# Reading an antibody interface on a CHC2 zinc finger

The surface covered by this antibody Fv was made largely of loops, with a few strand residues among them, and it mixed polar side chains, exposed backbone and aromatic rings. It belonged to a zinc finger CHC2-type domain-containing protein from Paraburkholderia.

Target sequence: MPSDIIAVVSQFVSLQQGLRAYWGRCPFHDERGMTHFSVNPATQRFYCFGCGRGGGVDDFLRYIEERGKQR

Starting design: VH: EVKLLESGGGLVQPGGSQKLSCAASGFTFSNYYMSWVRQAPGKGLEWIGEIDLKGTTTNYTPSLKDKFIISRDNAKNTLYLQMSKVRSEDTALYYCARNEPEDSDYWGQGTTLTVSS VL: DIVMTQAAFSNPVTLGTSASISCRSSKSLVLIKGITRLYWYLQKPGQSPQLLIYQGSYRFSGVPDRFSSSGSGTDFTLRISRVEAEDVGVYYCAQGLEYPITFGGGTKLEIK

Structure prediction before any mutation:
């Protein structure tokens, strides 16, 4: 079974429940922004309305690794 | 139905401490960020702060950060506001609220803190 | 912090006519893909605030369609068509873009 995106992302981001998506603070960029990072369980995709990064579980994990190198 | 009920207000001496509670029901409390908002008599709304799902991260209005501590007990479905060194300007109606960035915003009825001078 | 500015009073209106309430933010509230982190609340006398408009222009559940919001970036207008007596209260705009969350000072709707 491929990993559920909510389960994977929740290890890095406090995701609060919404109507169709979960929301949290984006783990990829440093801003004073509120919870503009979305994870849609139906599509298994994330998207940050603050920085524009999005994708599936594999993209999420790649961005997490890249965060440590792009400072 | 979502319900939020604040309690713990009342009369407090200047320089004193007070802890407010907000009992939540009708939803899975641990799945939502929660916040406190206050309103001084005759004044507008002032956001106090927000706490994440587990209480790992809290955000506060900067001027209130050292006076107020937000915490939660997910086993009891309860949000807390610990206030210290209260002054007369902390007299207000204190609301708890369930945050959601899209379209959910539930408020309790509020509990009144009165700081005597 | 983002400053939200409102006049303390609206122009008084006659029941059944339209009212407009303005709000200005010190910073654009628009995110990527046009998501706008602006909210409108009504506080009727003696009541808790109630959400009217979220995400810039969407009506919250149960809010009559005579309430609408428009604007761009930093200037927003809440419009109330066919004002009714139960619309009396104080209207607050708020931003949810950055911490800390901030409210406008509130605009009291006055009926002639």
């Amino acid at each position: 079974m491929p990993s559920d995106i909510i389960a994977v992302v929740s290890q890095f981001v406090s995701l609060q429940q919404g109507l169709r998506a979960y929301w949290g603070r984006c783990p990829f960029h440093d801003e004073r922004g509120m919870t503009h990072f979305s994870v849609n369980p139906a599509t298994q995709r994330f998207y940050c309305f603050g920085c524009g990064r999005g994708g599936g579980v594999d993209d999420f994990l790649r961005y997490i690794e890249e965060r440590g190198k792009q400072r | 139905e979502v319900k939020l009920l604040e309690s713990g207000g009342g009369l407090v001496q200047p320089g004193g401490s007070q802890k407010l509670s907000c009992a939540a029901s009708g939803f899975t409390f641990s799945n939502y960020y929660m916040s406190w908002v206050r309103q001084a008599p005759g004044k507008g709304l002032e956001w106090i702060g927000e706490i994440d799902l587990k209480g790992t991260t809290t955000n506060y209005t900067p001027s209130l950060k050292d006076k107020f501590i937000i915490s939660r007990d997910n086993a009891k479905n309860t949000l807390y506001l610990q206030m210290s060194k209260v002054r007369s300007e902390d007299t207000a109606l204190y609301y708890c609220a369930r945050n959601e960035p899209e379209d959910s915003d539930y408020w309790g009825q509020g509990t009144t803190l009165t700081v005597s001078s | 912090d983002i400053v939200m500015t409102q006049a303390a009073f609206s122009n008084p209106v006659t029941l059944g006519t339209s009212a407009s309430i303005s709000c200005r933010s010190s910073k654009s509230l628009v995110l990527i893909k046009g998501i706008t982190r602006l909210y409108w609340y009504l506080q009727k006398p003696g009541q808790s605030p109630q959400l009217l408009i979220y995400q810039g222009s969407y009506r919250f559940s149960g809010v009559p369609d005579r309430f609408s919001s428009s604007g761009s970036g930093t200037d927003f207008t809440l419009r109330i068509s066919r004002v009714e007596a139960e619309d009396v209260g104080v209207y607050y705009c708020a931003q949810g873009l950055e911490y800390p969350i901030t409210f406008g000072g509130g605009t009291k709707l006055e009926i002639k």

All structures and binding changes here were computed predictions, and none was measured. Each variant was compared with the working design, meaning the best one up to that point. Residues are numbered sequentially along each chain, without an antibody numbering scheme.

## CDR-H2, CDR-H3 and the light-chain loops

Heavy-chain L53F + heavy-chain N99Y + light-chain L97G, set against the starting design, was predicted to bind far worse. Heavy-chain Leu53 had rested on target Ser14, Leu15 and Gln16, while heavy-chain Asn99 grazed Gln16. The backbone of light-chain Leu97 had hydrogen-bonded to target Met34 and His36. The variant could not be placed reliably, and no single replacement could be blamed.

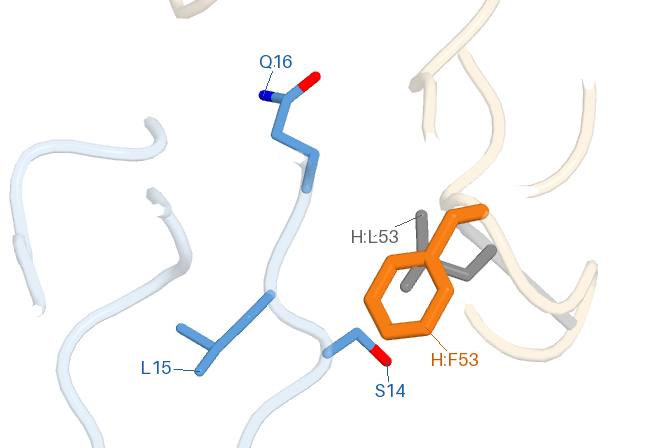
Heavy-chain L53F is overlaid on the earlier pose, with the old side chain gray, the new one orange and target Ser14, Leu15 and Gln16 blue. Each close-up shows one of several predicted models, with close polar atoms joined by dashes; some don't hold up in repeat predictions, and the text doesn't count them.

Introducing light-chain L31F was predicted to lower binding sharply. The leucine had lain against target His36 and Phe49. With no dependable model of the new complex, the cause remained uncertain, but a larger, rigid ring may have fitted poorly beside the target's own rings.

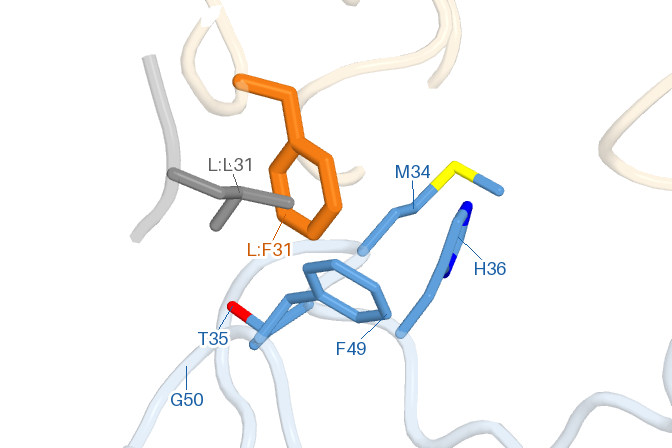
Light-chain L31F is shown near target His36 and Phe49.

Taken alone, light-chain I32H was expected to bind more tightly, and it became the working design. Isoleucine had contacted target Phe49 and Cys51, with a backbone-to-backbone hydrogen bond to Phe49. Histidine kept these and also reached target Tyr47, Gly50 and Gly52. Its flat ring probably suited this stretch, where glycines leave the backbone accessible.

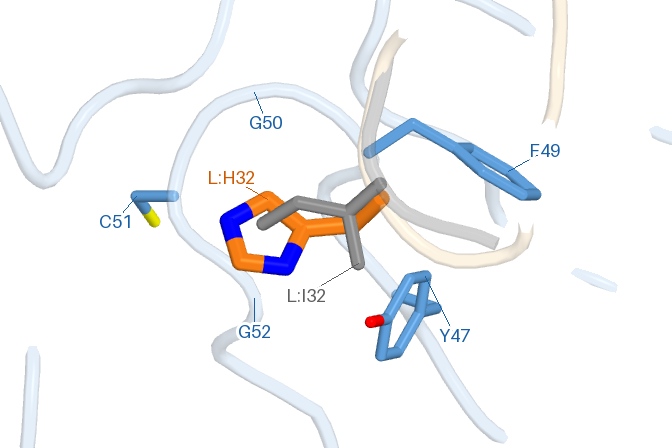
Light-chain I32H is shown with target Tyr47 and Phe49 through Gly52.

Heavy-chain N99S + light-chain G96L came out far worse than the working design in predicted binding. The asparagine had only skimmed target Gln16, and the glycine target Met34 and His36. No trustworthy pose emerged, and those faint contacts did not explain the loss.

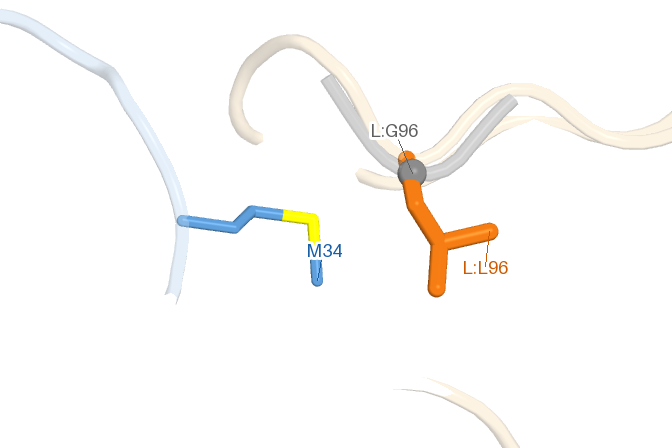
Light-chain G96L is overlaid on the earlier pose beside target Met34.

Introducing light-chain L97V left predicted binding about the same, so leucine stayed. Valine preserved the backbone hydrogen bonds to target Met34 and His36, suggesting that the main chain did the work here. Some heavy-chain contacts with target Gln17 and Leu19 disappeared without evident cost.

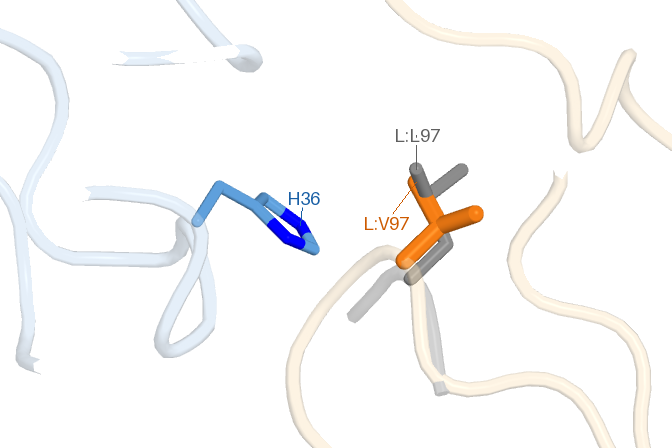
Light-chain L97V is shown beside target His36.

## CDR-H3, CDR-L3 and their neighbours

The heavy-chain E102I + light-chain E98L variant was expected to bind far less tightly. Heavy-chain Glu102 had leaned on target Trp23 and hydrogen-bonded to it, while light-chain Glu98 formed a salt bridge with target Arg32. Hydrocarbon side chains can make neither polar interaction, but without a credible pose it was unclear whether that caused the decline.

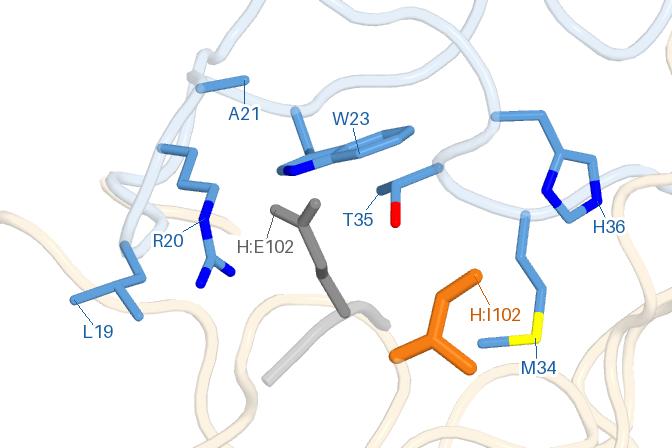
Heavy-chain E102I is overlaid on the earlier pose near target Leu19, Trp23 and His36.

Heavy-chain E100N + light-chain G96L + light-chain E98K bettered the working design in predicted binding and was carried forward. Heavy-chain Glu100 had hardly engaged target Gln16 through Gly18, whereas asparagine hydrogen-bonded to the Gln17 backbone. Light-chain Leu96 added hydrophobic packing against target Met34, and light-chain Lys98 gave up the salt bridge to target Arg32. Credit could not be divided, but both Leu96 and the loss of that bridge were evidently tolerable in this setting.

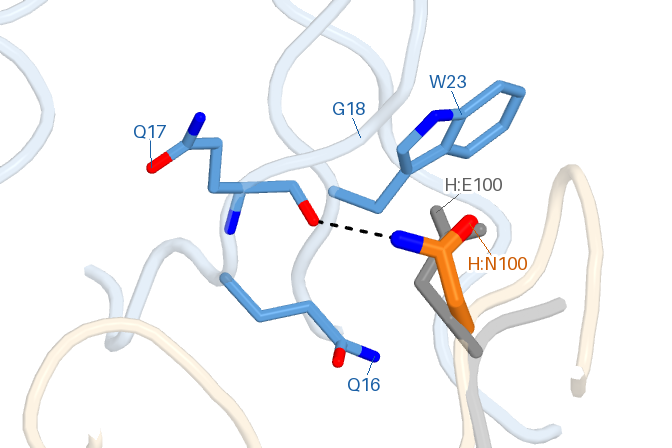
Heavy-chain E100N is shown with target Gln16, Gln17, Gly18 and Trp23.

Introducing heavy-chain L53A + light-chain H32S + light-chain R37S was predicted to lower binding. Heavy-chain Ala53 scarcely reached the target. Light-chain Ser32 gained hydrogen bonds to target Tyr47 and Phe49 but lost histidine's broad coverage, and light-chain Ser37 lost arginine's hydrogen bonds to target Thr35 and His36. Every replacement shortened a side chain, so lost packing plausibly outweighed the new bonds.

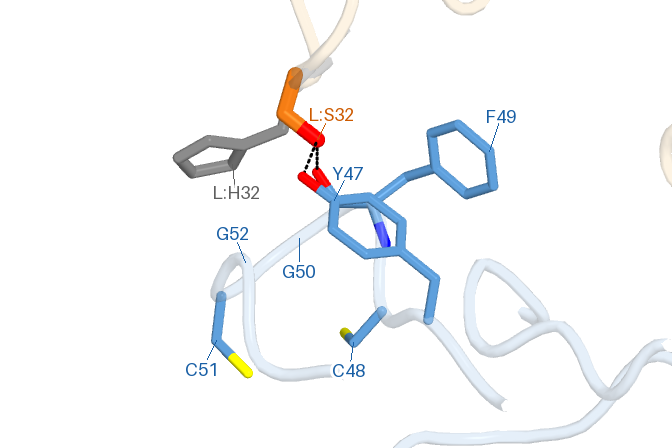
Light-chain H32S is shown along target Tyr47 through Gly52.

On its own, heavy-chain N100D was expected to bind far less tightly. The hydrogen bond to the target's Gln17 backbone vanished, and heavy-chain Asn31 and Tyr32 also let go of Gln17. Aspartate resembles asparagine in size, but its charged side chain cannot donate a hydrogen bond. Since glutamate had also made little contact, this spot seemed to favor a neutral amide over an acid.

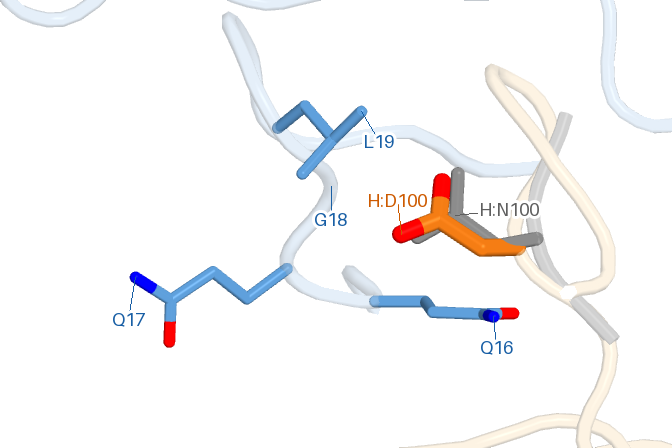
Heavy-chain N100D is shown beside target Gln16 through Leu19.

Light-chain Y54D + light-chain Y99N fell far below the working design in predicted binding. Light-chain Tyr99 had spread across target Arg25, Gly33 and Met34, with a backbone hydrogen bond to Arg32; asparagine retained only Met34. Light-chain Leu97 also lost its backbone bond to that methionine. New salt bridges, from light-chain Asp54 to the previously little-used target Arg20 and from heavy-chain Glu50 to target Arg25, apparently did not compensate, although neither replacement was tested separately.

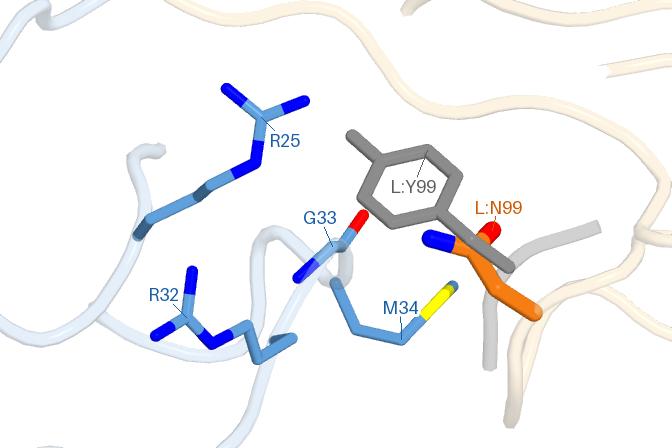
Light-chain Y99N is shown with target Arg25, Arg32, Gly33 and Met34.

Introducing heavy-chain N99I + heavy-chain D103S was predicted to raise binding, and both joined the working design. Isoleucine made no lasting target contact where asparagine had brushed Gln16, and serine gave up aspartate's contact with target Leu19. Heavy-chain Tyr32 gained a hydrogen bond to target Gln17. The replaced residues' own contacts did not explain the gain, which may have come indirectly through the shape of CDR-H3.

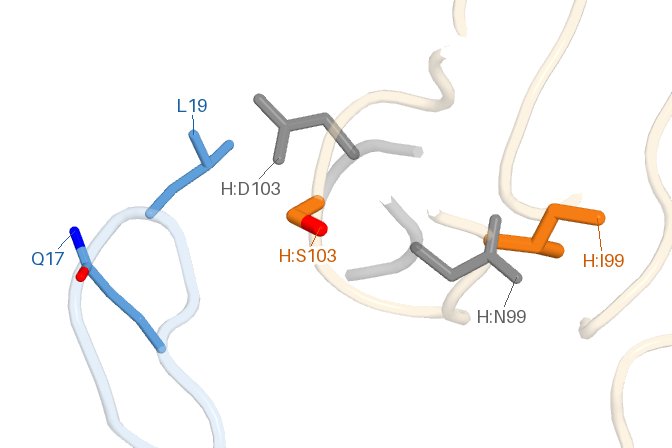
Heavy-chain N99I + D103S is shown near target Gln17 and Leu19.

## CDR-L1 and the target's aromatic rings

Taken alone, light-chain K33D was expected to bind far less tightly. Lysine had lain against target Tyr47 and Phe49, but aspartate reached only Phe49. Neighbouring light-chain His32 also lost target Cys51 and Gly52. A long, positive side chain can pair favorably with aromatic rings, so the shortening, the charge reversal or both may have mattered.

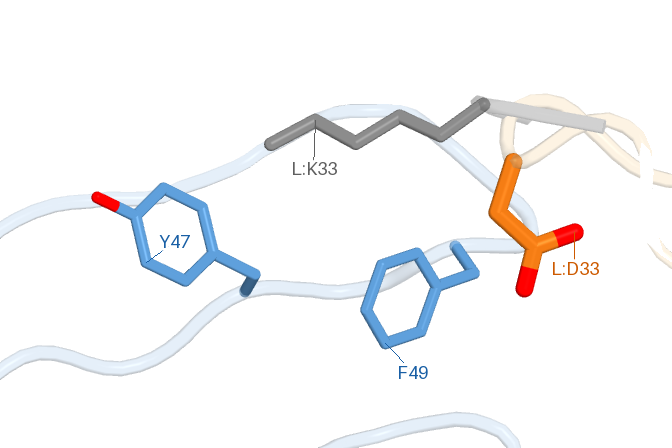
Light-chain K33D is shown with target Tyr47 and Phe49.

Light-chain K33P + light-chain R37M was computed to bind far worse than the working design. Proline lost lysine's aromatic contacts, while methionine still touched target His36 but lacked arginine's hydrogen bond. Light-chain His32 also lost its backbone bond to target Phe49, perhaps because proline constrained the loop, though either replacement could have contributed.

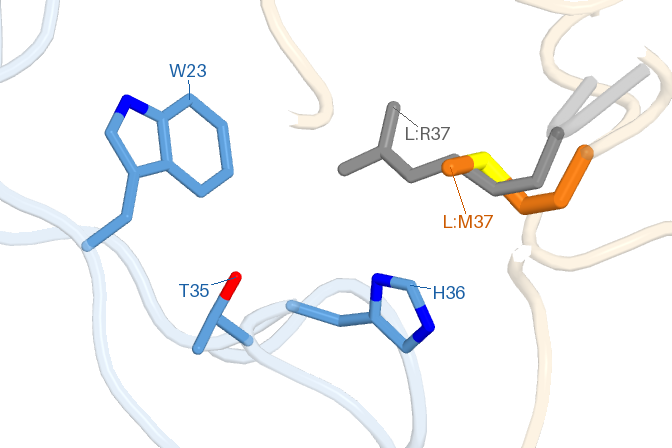
Light-chain R37M is shown near target Trp23, Thr35 and His36.

## Around the target's Trp23, Arg25 and Arg32

Introducing heavy-chain E102S + light-chain K98W left predicted binding roughly intact, and the pair was not kept. Serine maintained glutamate's contact with target Trp23. Light-chain Lys98 had by now settled against target Arg32 and formed a salt bridge with target Glu31; tryptophan kept only the Arg32 contact. The binder's charges here therefore seemed dispensable, at least when removed together.

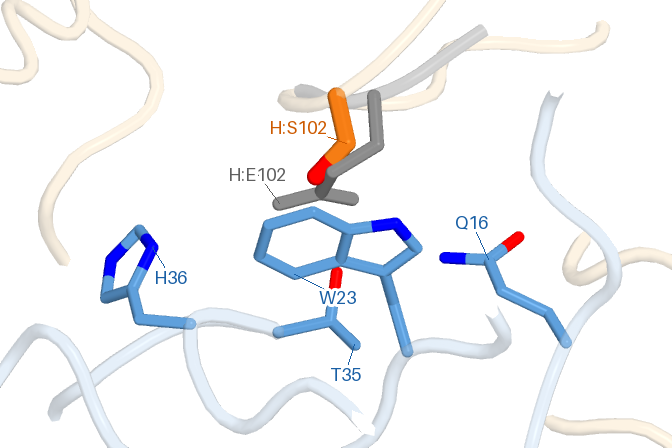
Heavy-chain E102S is shown with target Gln16, Trp23, Thr35 and His36.

By itself, heavy-chain T57P was expected to bind about as tightly as the working design, which stayed unchanged. Threonine had only grazed target Arg25, and proline made no consistent contact, suggesting a peripheral position.

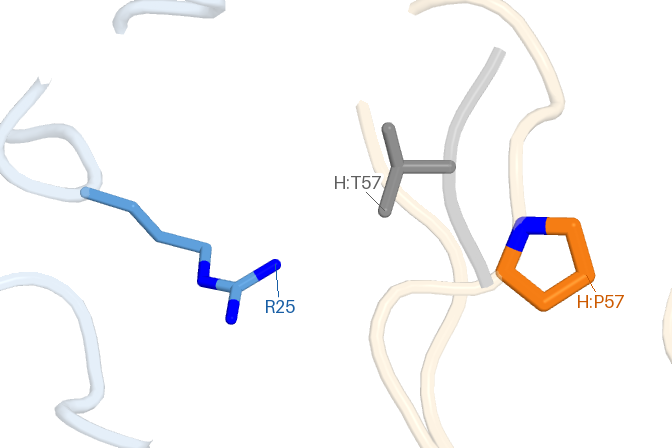
Heavy-chain T57P is shown near target Arg25.

Light-chain L31F + light-chain K98R was predicted to bind far worse than the working design. Phenylalanine added target Trp23 to leucine's contacts with His36 and Phe49, but light-chain His32 lost its backbone bond to Phe49. Arginine lost lysine's salt bridge to target Glu31. Because L31F had already fared badly alone, the bulkier ring was the likelier cause, possibly by displacing its own loop.

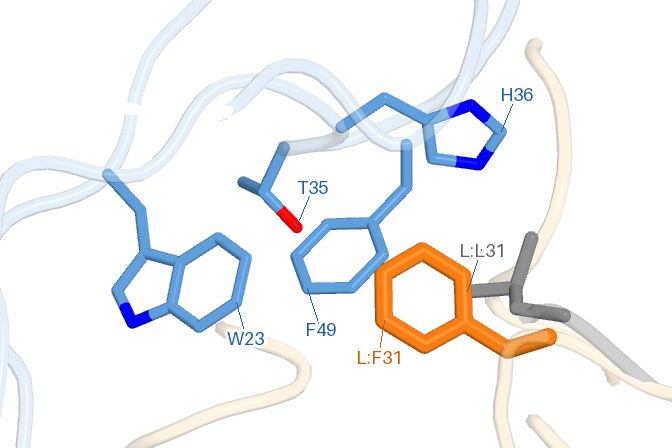
Light-chain L31F is shown near target Trp23, His36 and Phe49, with the old binder overlaid on the new pose.

## The whole interface

The best design combined heavy-chain N99I + E100N + D103S with light-chain I32H + G96L + E98K. It was predicted to bind far better than the starting design, and its interface was modelled with confidence.

Final design: VH: EVKLLESGGGLVQPGGSQKLSCAASGFTFSNYYMSWVRQAPGKGLEWIGEIDLKGTTTNYTPSLKDKFIISRDNAKNTLYLQMSKVRSEDTALYYCARINPESSDYWGQGTTLTVSS VL: DIVMTQAAFSNPVTLGTSASISCRSSKSLVLHKGITRLYWYLQKPGQSPQLLIYQGSYRFSGVPDRFSSSGSGTDFTLRISRVEAEDVGVYYCAQLLKYPITFGGGTKLEIK

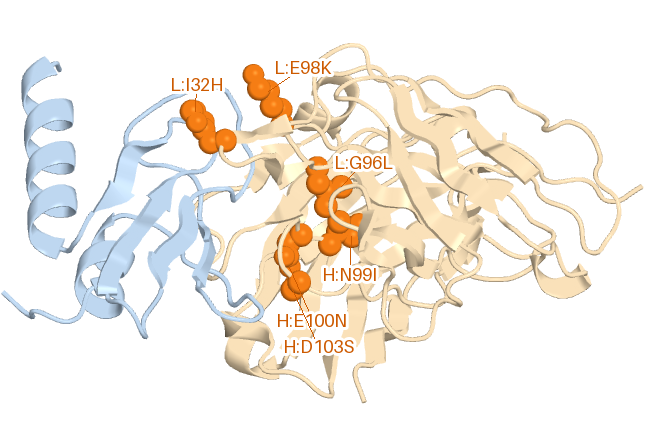
The final complex is shown with the target pale blue, the binder pale orange and side chains differing from the start as orange spheres.

Against the target's His36 and Tyr47 through Gly52, the predictions favored a closely fitted light-chain CDR-L1: aliphatic Leu31, flat His32, long and positive Lys33, and probably hydrogen-bonding Arg37. Around target Met34, the favored design used hydrophobic light-chain Leu96, the backbone of light-chain residue 97 and aromatic light-chain Tyr99.

Along target Ser14 through Gln17, the predictions preferred a neutral amide at heavy-chain position 100, although Asn100 finally rested against target Gln16 without its earlier hydrogen bond. Heavy-chain Asn31, Tyr32, Tyr33, Asp52 and Leu53 supplied polar bonds and packing along that stretch, and heavy-chain Ile99 and Ser103 were favored as a pair.

Heavy-chain positions 57 and 102 and light-chain positions 97 and 98 allowed some variation. The predictions disfavored aspartate at heavy-chain 100 or light-chain 33, phenylalanine at light-chain 31, and combinations that traded broad packing for short polar side chains, even when new hydrogen bonds or salt bridges appeared.